The target is a dTTP/UTP pyrophosphatase from Bacillota: MLGDRVYCYRSKCFDLHKQKTVEKGYYMRKIILASASPRRRELLAAAGVIFQVCAADGEEKITSDKPEEIVRELSEQKATAVALNFDMEEGTVVIGADTIVSYNNEILGKPVDESDAFKTLKMLQGNIHQVYTGVTVLIKKNGKWENISFSESTDVSFYPVSDEEIRTYIASGEPMDKAGSYGIQGGFGIYVKEIRGEYTNVVGLPVGRLFYEMKKHGIELRG

The starting design is an 86-residue minibinder: MKYSLSEILERLEKTAEEIAEKRGGELDPEQIDSILAIAADDVAAAQGNELDIEDVKEAVRKLLEMFEWDEPEEIAEEFLKFFLAQ

A model of the two together, with the target as the first chain:
Amino acid sequence: MLGDRVYCYRSKCFDLHKQKTVEKGYYMRKIILASASPRRRELLAAAGVIFQVCAADGEEKITSDKPEEIVRELSEQKATAVALNFDMEEGTVVIGADTIVSYNNEILGKPVDESDAFKTLKMLQGNIHQVYTGVTVLIKKNGKWENISFSESTDVSFYPVSDEEIRTYIASGEPMDKAGSYGIQGGFGIYVKEIRGEYTNVVGLPVGRLFYEMKKHGIELRG
Amino acid sequence: MKYSLSEILERLEKTAEEIAEKRGGELDPEQIDSILAIAADDVAAAQGNELDIEDVKEAVRKLLEMFEWDEPEEIAEEFLKFFLAQ
């Protein structure tokens, strides 16, 4: 929900690139990241994409219990909410994403409090869990939105982590806005034993898979 | 010092204009405002509606660096200076 966030106070897409970079982007299609996530902004920027950031409130409707289908469906809803709430020019690309953590067939959301964060991290420490990120790319073509949607799965293994180490991490505040109660780029990254799959998928956007799918559709996201 | 997100957002347009004016129009004040607004929003997501302005300054610096702006430290210091002068 975007209630008391900047997106409700300023009804616009935000351009964070320096002026010279924006001038280069005028020769390329407009790309919109439909996400408030700082991590997704960082990943897309590091990939060399020139883009604007938007987010819009939309209905989150889940019709499946399979993690890969849930994230794909929610990513579509996020992209669609932005695409429908703003007047987008022909050729515009809107990218939505959603990330969940799954362990023992249980989907682990953001913690509701520190006690919930502790329970989650205690469950994951010393074990293997999955991170799923769904991505939906909407492309405005001939007045209509084409939809390219997929999901990506990555296995993450942790070394054993003591109760005290977990409590120290939670005290940092890092868990509170993250599915599974941890961020791999943050202070819990020192406990990661192994990753099988795309690291960026765990962070929040599988950029390798994204560029691969765009290539298959003849779409170049970089200028 | 601590502020609400709305108190910060109210001052950003003028702050962004002052930063742009100091550079003789080489920087677009709307893009500067976008950086400042998103930085404040990122801090609000972590701290709730009682934001430490020094943390907002650091978020500004980080975003400028991430999006490859020149002088990220200087602009972040100017943000704080011009913001507090209001």
């Amino acid at each position: 929900m975007l209630g008391d966030r900047v997106y409700c106070y300023r009804s616009k897409c935000f351009d964070l690139h320096k002026q010279k970079t924006v001038e280069k982007g005028y020769y390329m299609r407009k790309i919109i990241l439909a996400s408030a996530s700082p991590r997704r902004r960082e990943l897309l920027a590091a990939a060399g994409v020139i883009f604007q950031v938007c987010a819009a409130d939309g209905e989150e409707k889940i019709t499946s219990d399979k993690p890969e289908e849930i994230v794909r469906e929610l990513s579509e809803q996020k992209a669609t909410a932005v695409a429908l709430n703003f007047d987008m020019e022909e050729g515009t690309v809107v990218i939505g994403a959603d990330t969940i953590v799954s362990y023992n067939n249980e989907i682990l959301g953001k913690p509701v409090d520190e006690s919930d964060a502790f329970k989650t991290l205690k469950m994951l420490q010393g074990n293997i869990h999955q991170v799923y990120t769904g991505v939906t790319v909407l492309i405005k073509k001939n007045g209509k939105w084409e939809n390219i949607s997929f999901s990506e799965s990555t296995d993450v293994s942790f070394y054993p982590v003591s109760d005290e180490e977990i409590r120290t991490y939670i005290a940092s505040g890092e868990p509170m806005d993250k599915a599974g109660s941890y961020g791999i780029q943050g202070g819990f990254g020192i406990y990661v034993k192994e990753i099988r799959g795309e690291y960026t998928n765990v962070v929040g956007l599988p950029v390798g898979r994204l560029f691969y799918e765009m290539k298959k559709h003849g779409i170049e996201l970089r200028g | 010092m601590k502020y609400s997100l709305s108190e910060i957002l109210e001052r950003l347009e003028k702050t962004a204009e002052e930063i742009a004016e100091k550079r003789g129009g080489e920087l677009d004040p709307e893009q500067i405002d976008s950086i400042l607004a998103i930085a404040a929003d990122d801090v609000a997501a972590a701290q709730g509606n009682e934001l430490d302005i020094e943390d907002v300054k650091e978020a500004v610096r980080k975003l400028l660096e991430m999006f490859e702006w020149d002088e990220p430290e200087e602009i972040a210091e100017e943000f704080l200076k011009f913001f507090l002068a209001q």

The site combines the target's nonpolar Val6, Tyr7, Phe14, Leu16 and Phe51 with its positively charged Arg5, Arg10, Lys12, Lys18 and Arg41. All structures and outcomes here are computed predictions, unverified by measurement. Each step alters the parent sequence, meaning the best design so far.

## Step 1: Ser6, Ser34 and Ile38

What does swapping serine 6 to glutamate, serine 34 to alanine and isoleucine 38 to methionine do to binding? The binder's Ser6 touches target Tyr9, Ser34 touches target Phe14, and Ile38 nestles against target Tyr7, Phe14 and Leu16.

Result: It greatly weakens predicted binding. The binder shifts and Glu6 has no steady partner. Ala34 keeps its contact, while Met38 trades the target's two aromatic rings for Arg41 and Val53. Lost aromatic packing may contribute, though no swap is isolated.

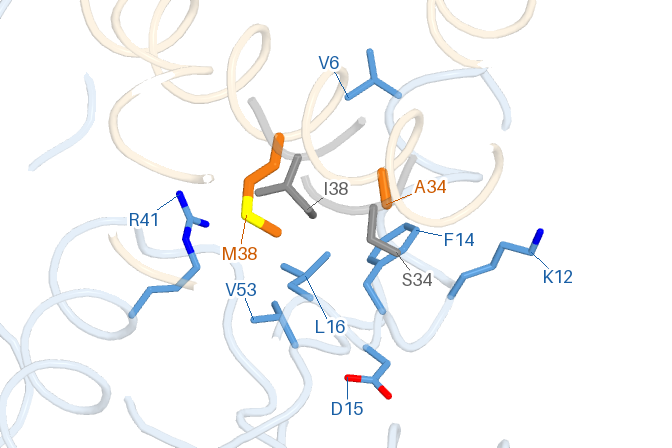
Isoleucine 38 to methionine and serine 34 to alanine, with old side chains gray, new ones orange, and target residues including Phe14, Leu16 and Arg41 blue. The close-ups each come from a single predicted structure, whose polar contacts are dashed; some don't hold up in repeat predictions, and the text doesn't count them.

## Step 2: Met66

Met66, in the binder's third helix, rests against target Glu42. Where does the methionine 66 to tyrosine variant land relative to the parent sequence?

Result: Far below it, with no reliable binding arrangement predicted. A rigid ring may not fit where flexible methionine does.

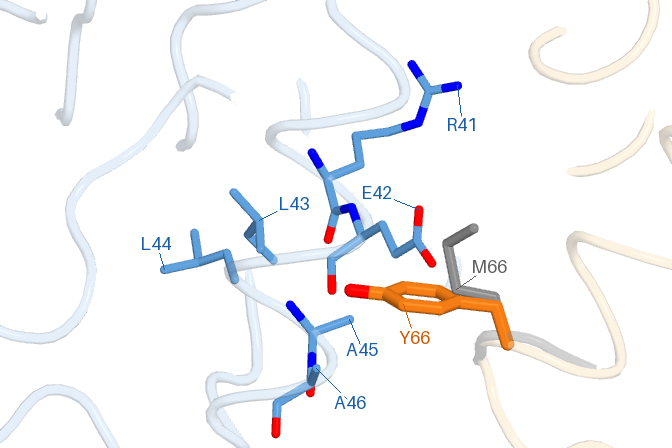
Methionine 66 to tyrosine, overlaid on the parent's pose near target Arg41, Glu42 and Ala45.

## Step 3: Gln31

The binder's Gln31 hydrogen-bonds to the backbone of target His17 and Gln19 and leans against the latter. True or false: swapping glutamine 31 to alanine would favor binding.

Result: False; it is predicted to strongly disfavor binding. The binder's placement becomes uncertain. Alanine's side chain cannot hydrogen-bond, so the second helix probably loses an anchor.

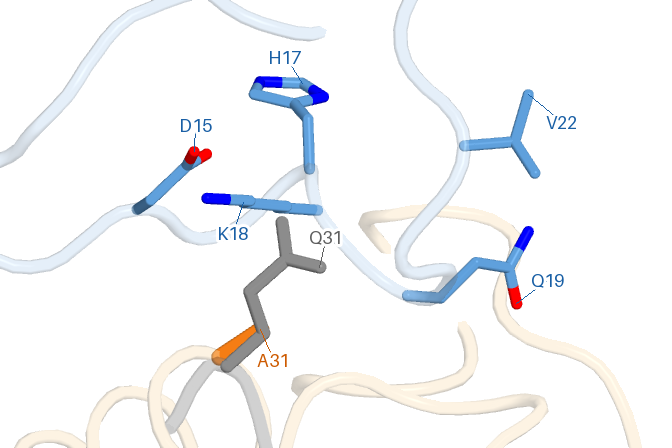
Glutamine 31 to alanine, near target Asp15, His17 and Gln19.

## Step 4: Leu12, Asp33 and Glu68

Is this a worse binder after swapping leucine 12 to methionine, aspartate 33 to isoleucine and glutamate 68 to leucine? Binder Leu12 grazes target Arg10, Asp33 forms a salt bridge with that arginine, and Glu68's backbone hydrogen-bonds to target Lys18.

Result: Yes, it is predicted to bind far worse. No dependable complex emerges. Removing the salt bridge is a plausible cause, but the three effects cannot be separated.

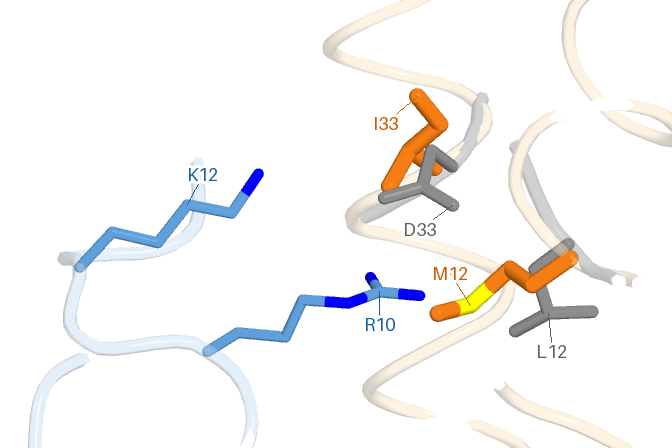
Aspartate 33 to isoleucine and leucine 12 to methionine, overlaid on the parent's pose near target Arg10 and Lys12.

## Step 5: Ile38

The binder's Ile38 sits against target Tyr7, Phe14 and Leu16. Does swapping isoleucine 38 to leucine weaken or strengthen the grip?

Result: It weakens the modelled grip. Leu38 keeps target Leu16 and reaches Arg41, but leaves both rings. The two side chains are the same size, so isoleucine's branching near the backbone probably suits this patch better.

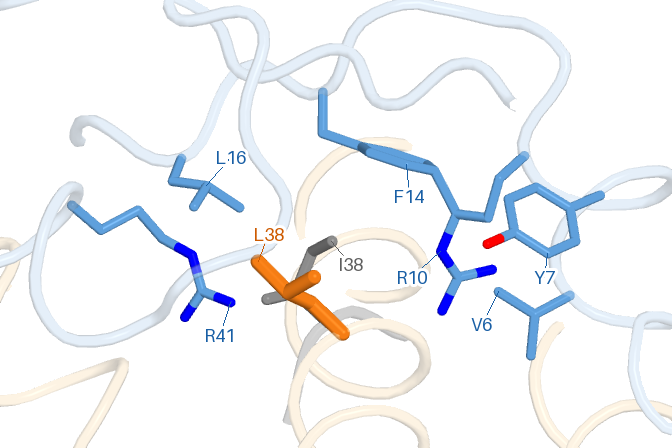
Isoleucine 38 to leucine, among target Tyr7, Phe14, Leu16 and Arg41.

## Step 6: Phe67

The binder's Phe67 contacts target Leu16, His17, Ala45 and Phe51. What does swapping phenylalanine 67 to leucine do to binding?

Result: It sharply weakens predicted binding, and the binder cannot be placed reliably. Leucine is also hydrophobic, but probably too small to replace a broad ring spanning these residues.

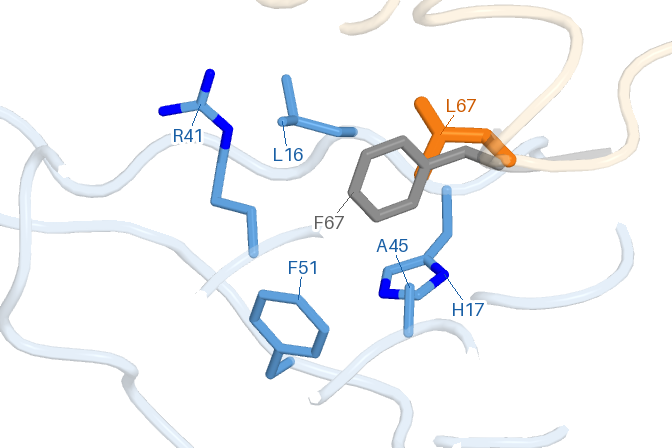
Phenylalanine 67 to leucine, overlaid on the parent's pose near target Leu16, His17, Ala45 and Phe51.

## Step 7: Leu9, Ser34 and Asp70

Where does a variant with leucine 9 to valine, serine 34 to aspartate and aspartate 70 to glutamate land? Binder Leu9 touches target Val6 and Tyr9, and its backbone hydrogen-bonds to target Arg10. Ser34 meets target Phe14, while Asp70 has no steady partner.

Result: Above the parent sequence in predicted binding, so all three swaps carry forward. Asp34 keeps target Phe14 and adds salt bridges to Arg10 and Lys12, while Glu70 pairs with target Lys18. Val9 retains only target Tyr9.

The binder's first helix sheds other contacts, but its second gains some, including Ala37 against target Val6. Better pairing of acids with the target's positive charges likely helps, although no single swap can take the credit.

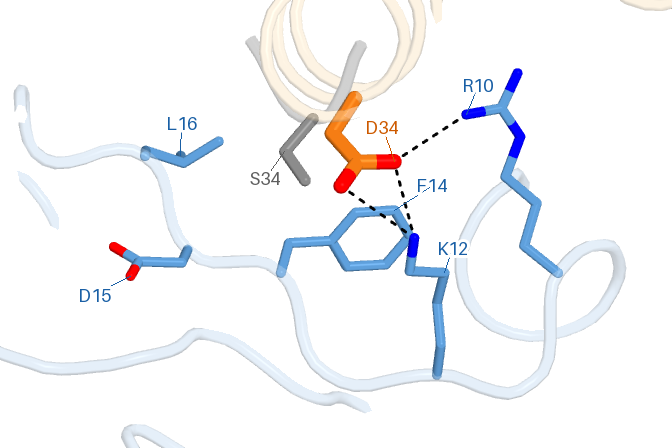
Serine 34 to aspartate, beside target Arg10, Lys12 and Phe14.

## Step 8: Asp34, Ile38 and Trp69

True or false: swapping aspartate 34 to lysine, isoleucine 38 to glutamate and tryptophan 69 to aspartate would favor binding. Binder Asp34 bridges target Arg10 and Lys12, and Ile38 covers the nonpolar patch. Trp69 hydrogen-bonds to the backbone of target Leu16 and lies against His17 and Lys18.

Result: False; predicted binding falls steeply, with no trustworthy arrangement. Likely contributors are lysine facing positive charges, glutamate entering a nonpolar patch, and the missing tryptophan ring.

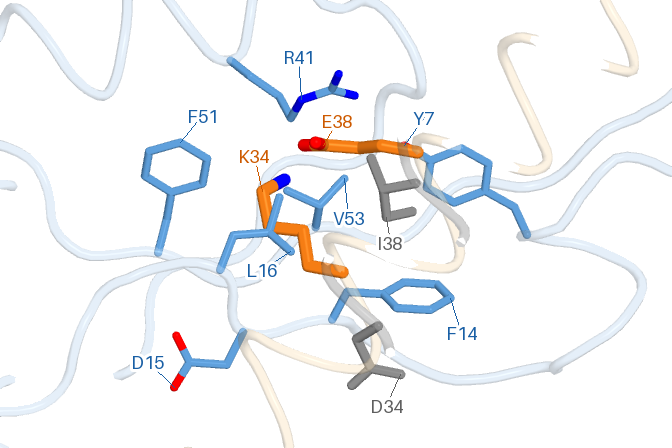
Isoleucine 38 to glutamate and aspartate 34 to lysine, overlaid on the parent's pose near target Tyr7, Phe14 and Leu16.

## Step 9: Ile38, Asp42 and Met66

Is the binder worse after swapping isoleucine 38 to leucine, aspartate 42 to serine and methionine 66 to phenylalanine? Its Ile38 meets the nonpolar patch, Asp42 touches target Pro38 and pairs with Arg41, and Met66 contacts target Glu42.

Result: Yes, it is expected to bind far worse, and its position is unresolved. Leu38 is already unfavorable alone in step 5. A lost salt bridge and another ring at position 66 may add to the cost.

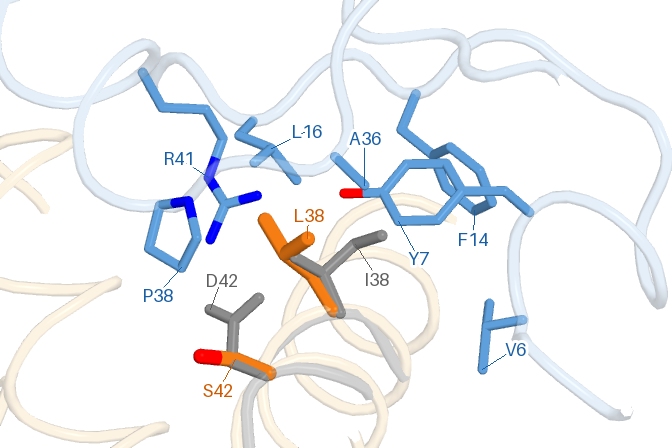
Isoleucine 38 to leucine and aspartate 42 to serine, overlaid on the parent's pose near target Phe14, Pro38 and Arg41.

## Step 10: Leu12

Leu12, in the binder's first helix, now makes no steady target contact. Does swapping leucine 12 to methionine weaken or strengthen the grip?

Result: It weakens the predicted grip. Met12 finds no lasting partner either, and binder Trp69 loses touch with target His17. The contacts do not clearly explain the decline.

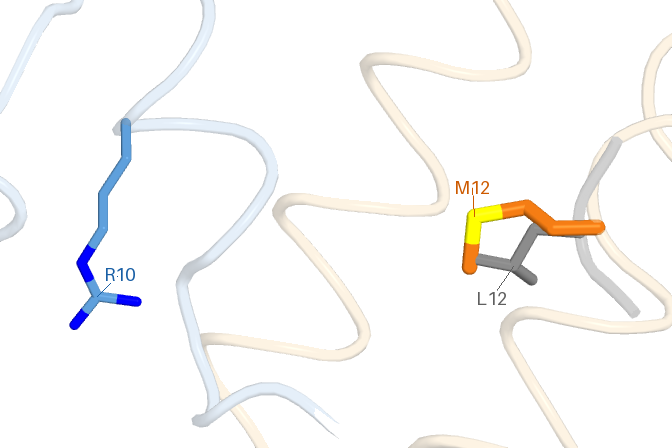
Leucine 12 to methionine, with target Arg10.

## Step 11: Asp34

The binder's Asp34 pairs with target Arg10 and Lys12 and touches Phe14. What does swapping aspartate 34 to tryptophan do to binding?

Result: It greatly weakens computed binding. Trp34 lies against target Lys12 and Phe14, but both salt bridges vanish, as does packing elsewhere with target Tyr7, Tyr9 and His17. Bulk appears a poor substitute for negative charge here.

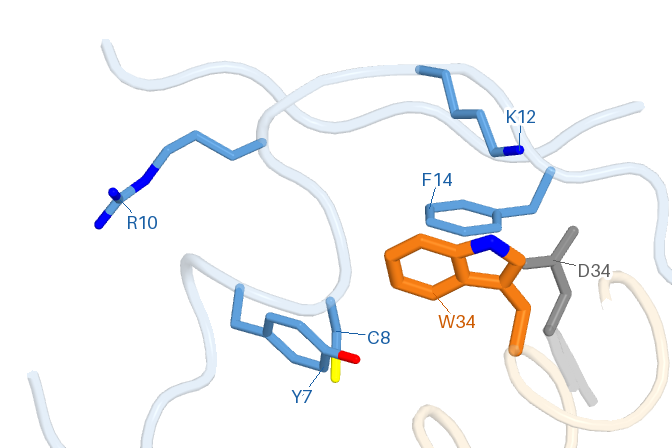
Aspartate 34 to tryptophan, near target Arg10, Lys12 and Phe14.

## Step 12: Val9, Asp34 and Ala37

Where does a variant with valine 9 to methionine, aspartate 34 to glutamine and alanine 37 to tyrosine land? Binder Val9 touches target Tyr9, Asp34 holds its salt bridges, and Ala37 meets target Val6.

Result: Far below the parent sequence in the prediction. Met9 loses steady contact, Gln34 and Tyr37 both rest on target Phe14, and binder Asp41 releases target Val6. Lost charge and crowding from tyrosine may both matter.

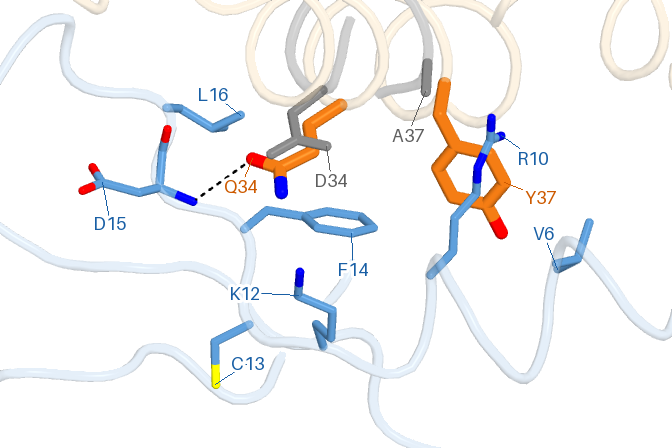
Aspartate 34 to glutamine and alanine 37 to tyrosine, near target Val6, Arg10, Lys12 and Phe14.

## Step 13: Leu63

Leu63, in the binder's third helix, only brushes target Leu16 and Arg41. True or false: swapping leucine 63 to asparagine would favor binding.

Result: True; predicted binding improves, and the swap joins the parent sequence. Asn63 hydrogen-bonds to target Arg41. Binder Ile35 picks up contact with target Leu16, though Trp69 loses target His17. A polar amide likely suits the arginine better than a loosely engaged hydrocarbon does.

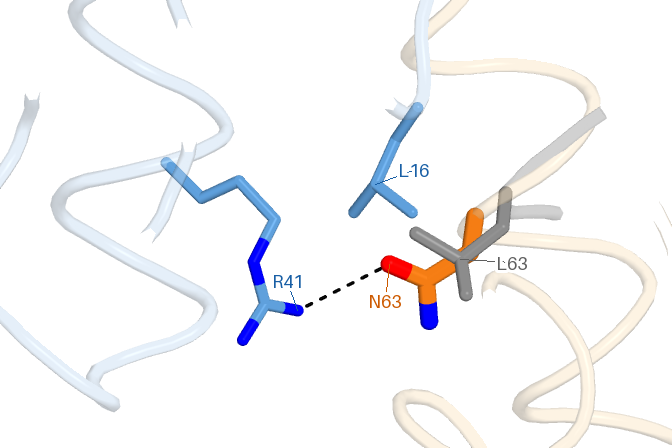
Leucine 63 to asparagine, beside target Leu16 and Arg41.

## Step 14: Ala37

The binder's Ala37 lies against target Val6. Is this a worse binder after swapping alanine 37 to glutamate?

Result: Yes, it is predicted to bind far worse, with no convincing placement. Despite the site's positive charges, this spot probably offers too little room, and too nonpolar a neighbor, for glutamate.

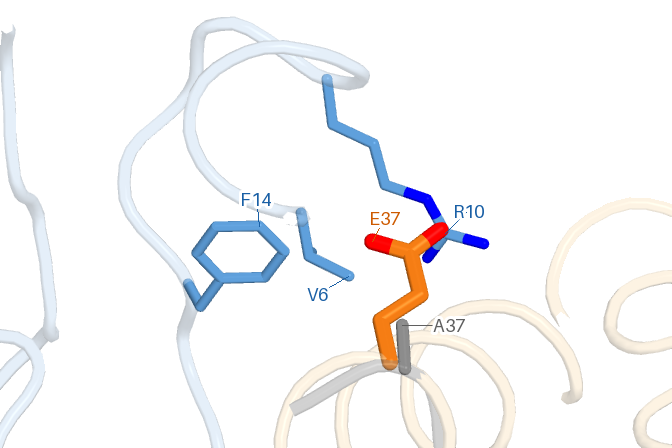
Alanine 37 to glutamate, overlaid on the parent's pose near target Val6, Arg10 and Phe14.

## Step 15: Asp41

The binder's Asp41 fits against target Arg5, Val6 and Tyr7, forming a salt bridge with the arginine and a hydrogen bond to the valine's backbone. Does swapping aspartate 41 to phenylalanine weaken or strengthen the grip?

Result: It severely weakens the modelled grip, leaving the complex uncertain. Phenylalanine's ring can make neither polar interaction and may also crowd the target's helix.

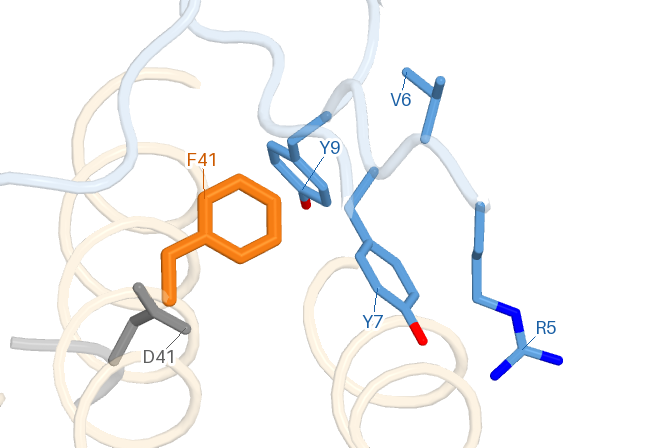
Aspartate 41 to phenylalanine, near target Arg5, Val6 and Tyr7.

## Step 16: Asp42

The binder's Asp42 touches target Pro38 and pairs with target Arg41. What does swapping aspartate 42 to glutamate do to binding?

Result: It greatly weakens predicted binding, although both contacts survive. Binder Ile38 gains contact with target Arg41, while Asp34 loses its bridge to target Arg10. The longer acid may disturb the fit further along the helix.

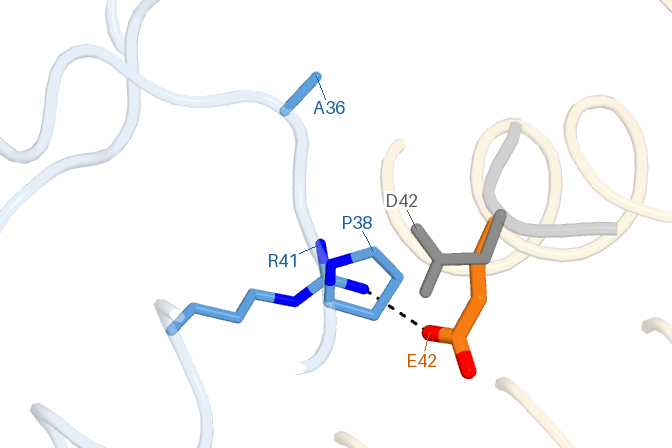
Aspartate 42 to glutamate, beside target Ala36, Pro38 and Arg41.

## Step 17: Asp28

Asp28, in a binder loop, just skims target Gln19. Where does the aspartate 28 to alanine variant land relative to the parent sequence?

Result: Far below it in predicted binding. Ala28 has no steady contact and the binder shifts. Its Glu30 loses a salt bridge to target Lys12, and its Gln31 loses a hydrogen bond to the backbone of target Asp15. Asp28 may help position the start of the second helix.

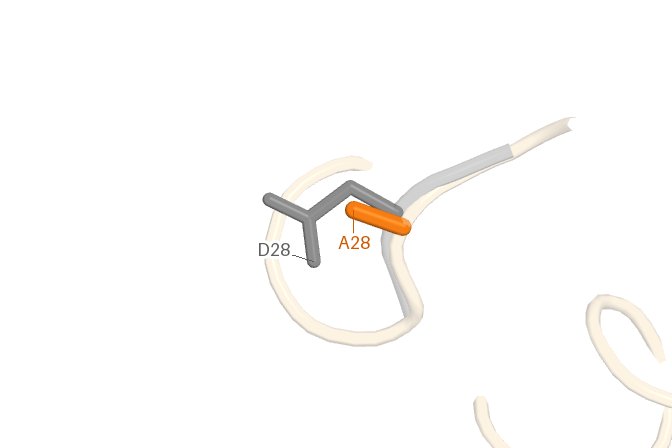
Aspartate 28 to alanine, with the old binder overlaid on the new pose and no target residue close enough to draw.

## What does this target want from a binder?

The best design comes from step 13: MKYSLSEIVERLEKTAEEIAEKRGGELDPEQIDDILAIAADDVAAAQGNELDIEDVKEAVRKNLEMFEWEEPEEIAEEFLKFFLAQ

It carries leucine 9 to valine, serine 34 to aspartate, leucine 63 to asparagine and aspartate 70 to glutamate. It is predicted to bind far better than the start, with a confidently modelled interface, although Glu70's salt bridge is no longer among its contacts.

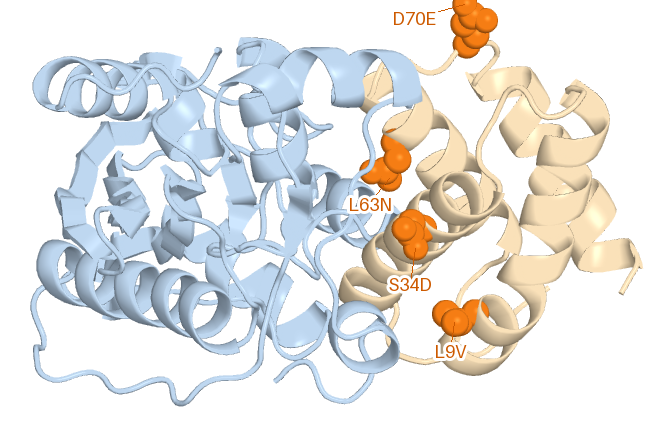
The final complex, with the target pale blue, the binder pale orange and side chains that differ from the start as orange spheres.

The predictions favor an acidic second helix. Binder Glu30, Asp33 and Asp34 meet the target's Arg10 and Lys12, Asp41 meets target Arg5, and Asp42 meets target Arg41. Amides supply hydrogen bonds, from binder Gln31 to the target backbone and from Asn63 to target Arg41.

For packing, they favor branched Ile38 against target Tyr7, Phe14 and Leu16, aromatic Phe67 against target Leu16 and Phe51, small Ala37 and flexible Met66. The binder also retains Trp69 beside target Lys18, though it is never swapped alone.

They disfavor removing the paired acids, enlarging binder position 37 or placing a ring at 66. Even conservative swaps at 38 and 42 reduce predicted binding, and binder Leu12 and Asp28 suggest that a residue with little target contact is not necessarily free to change.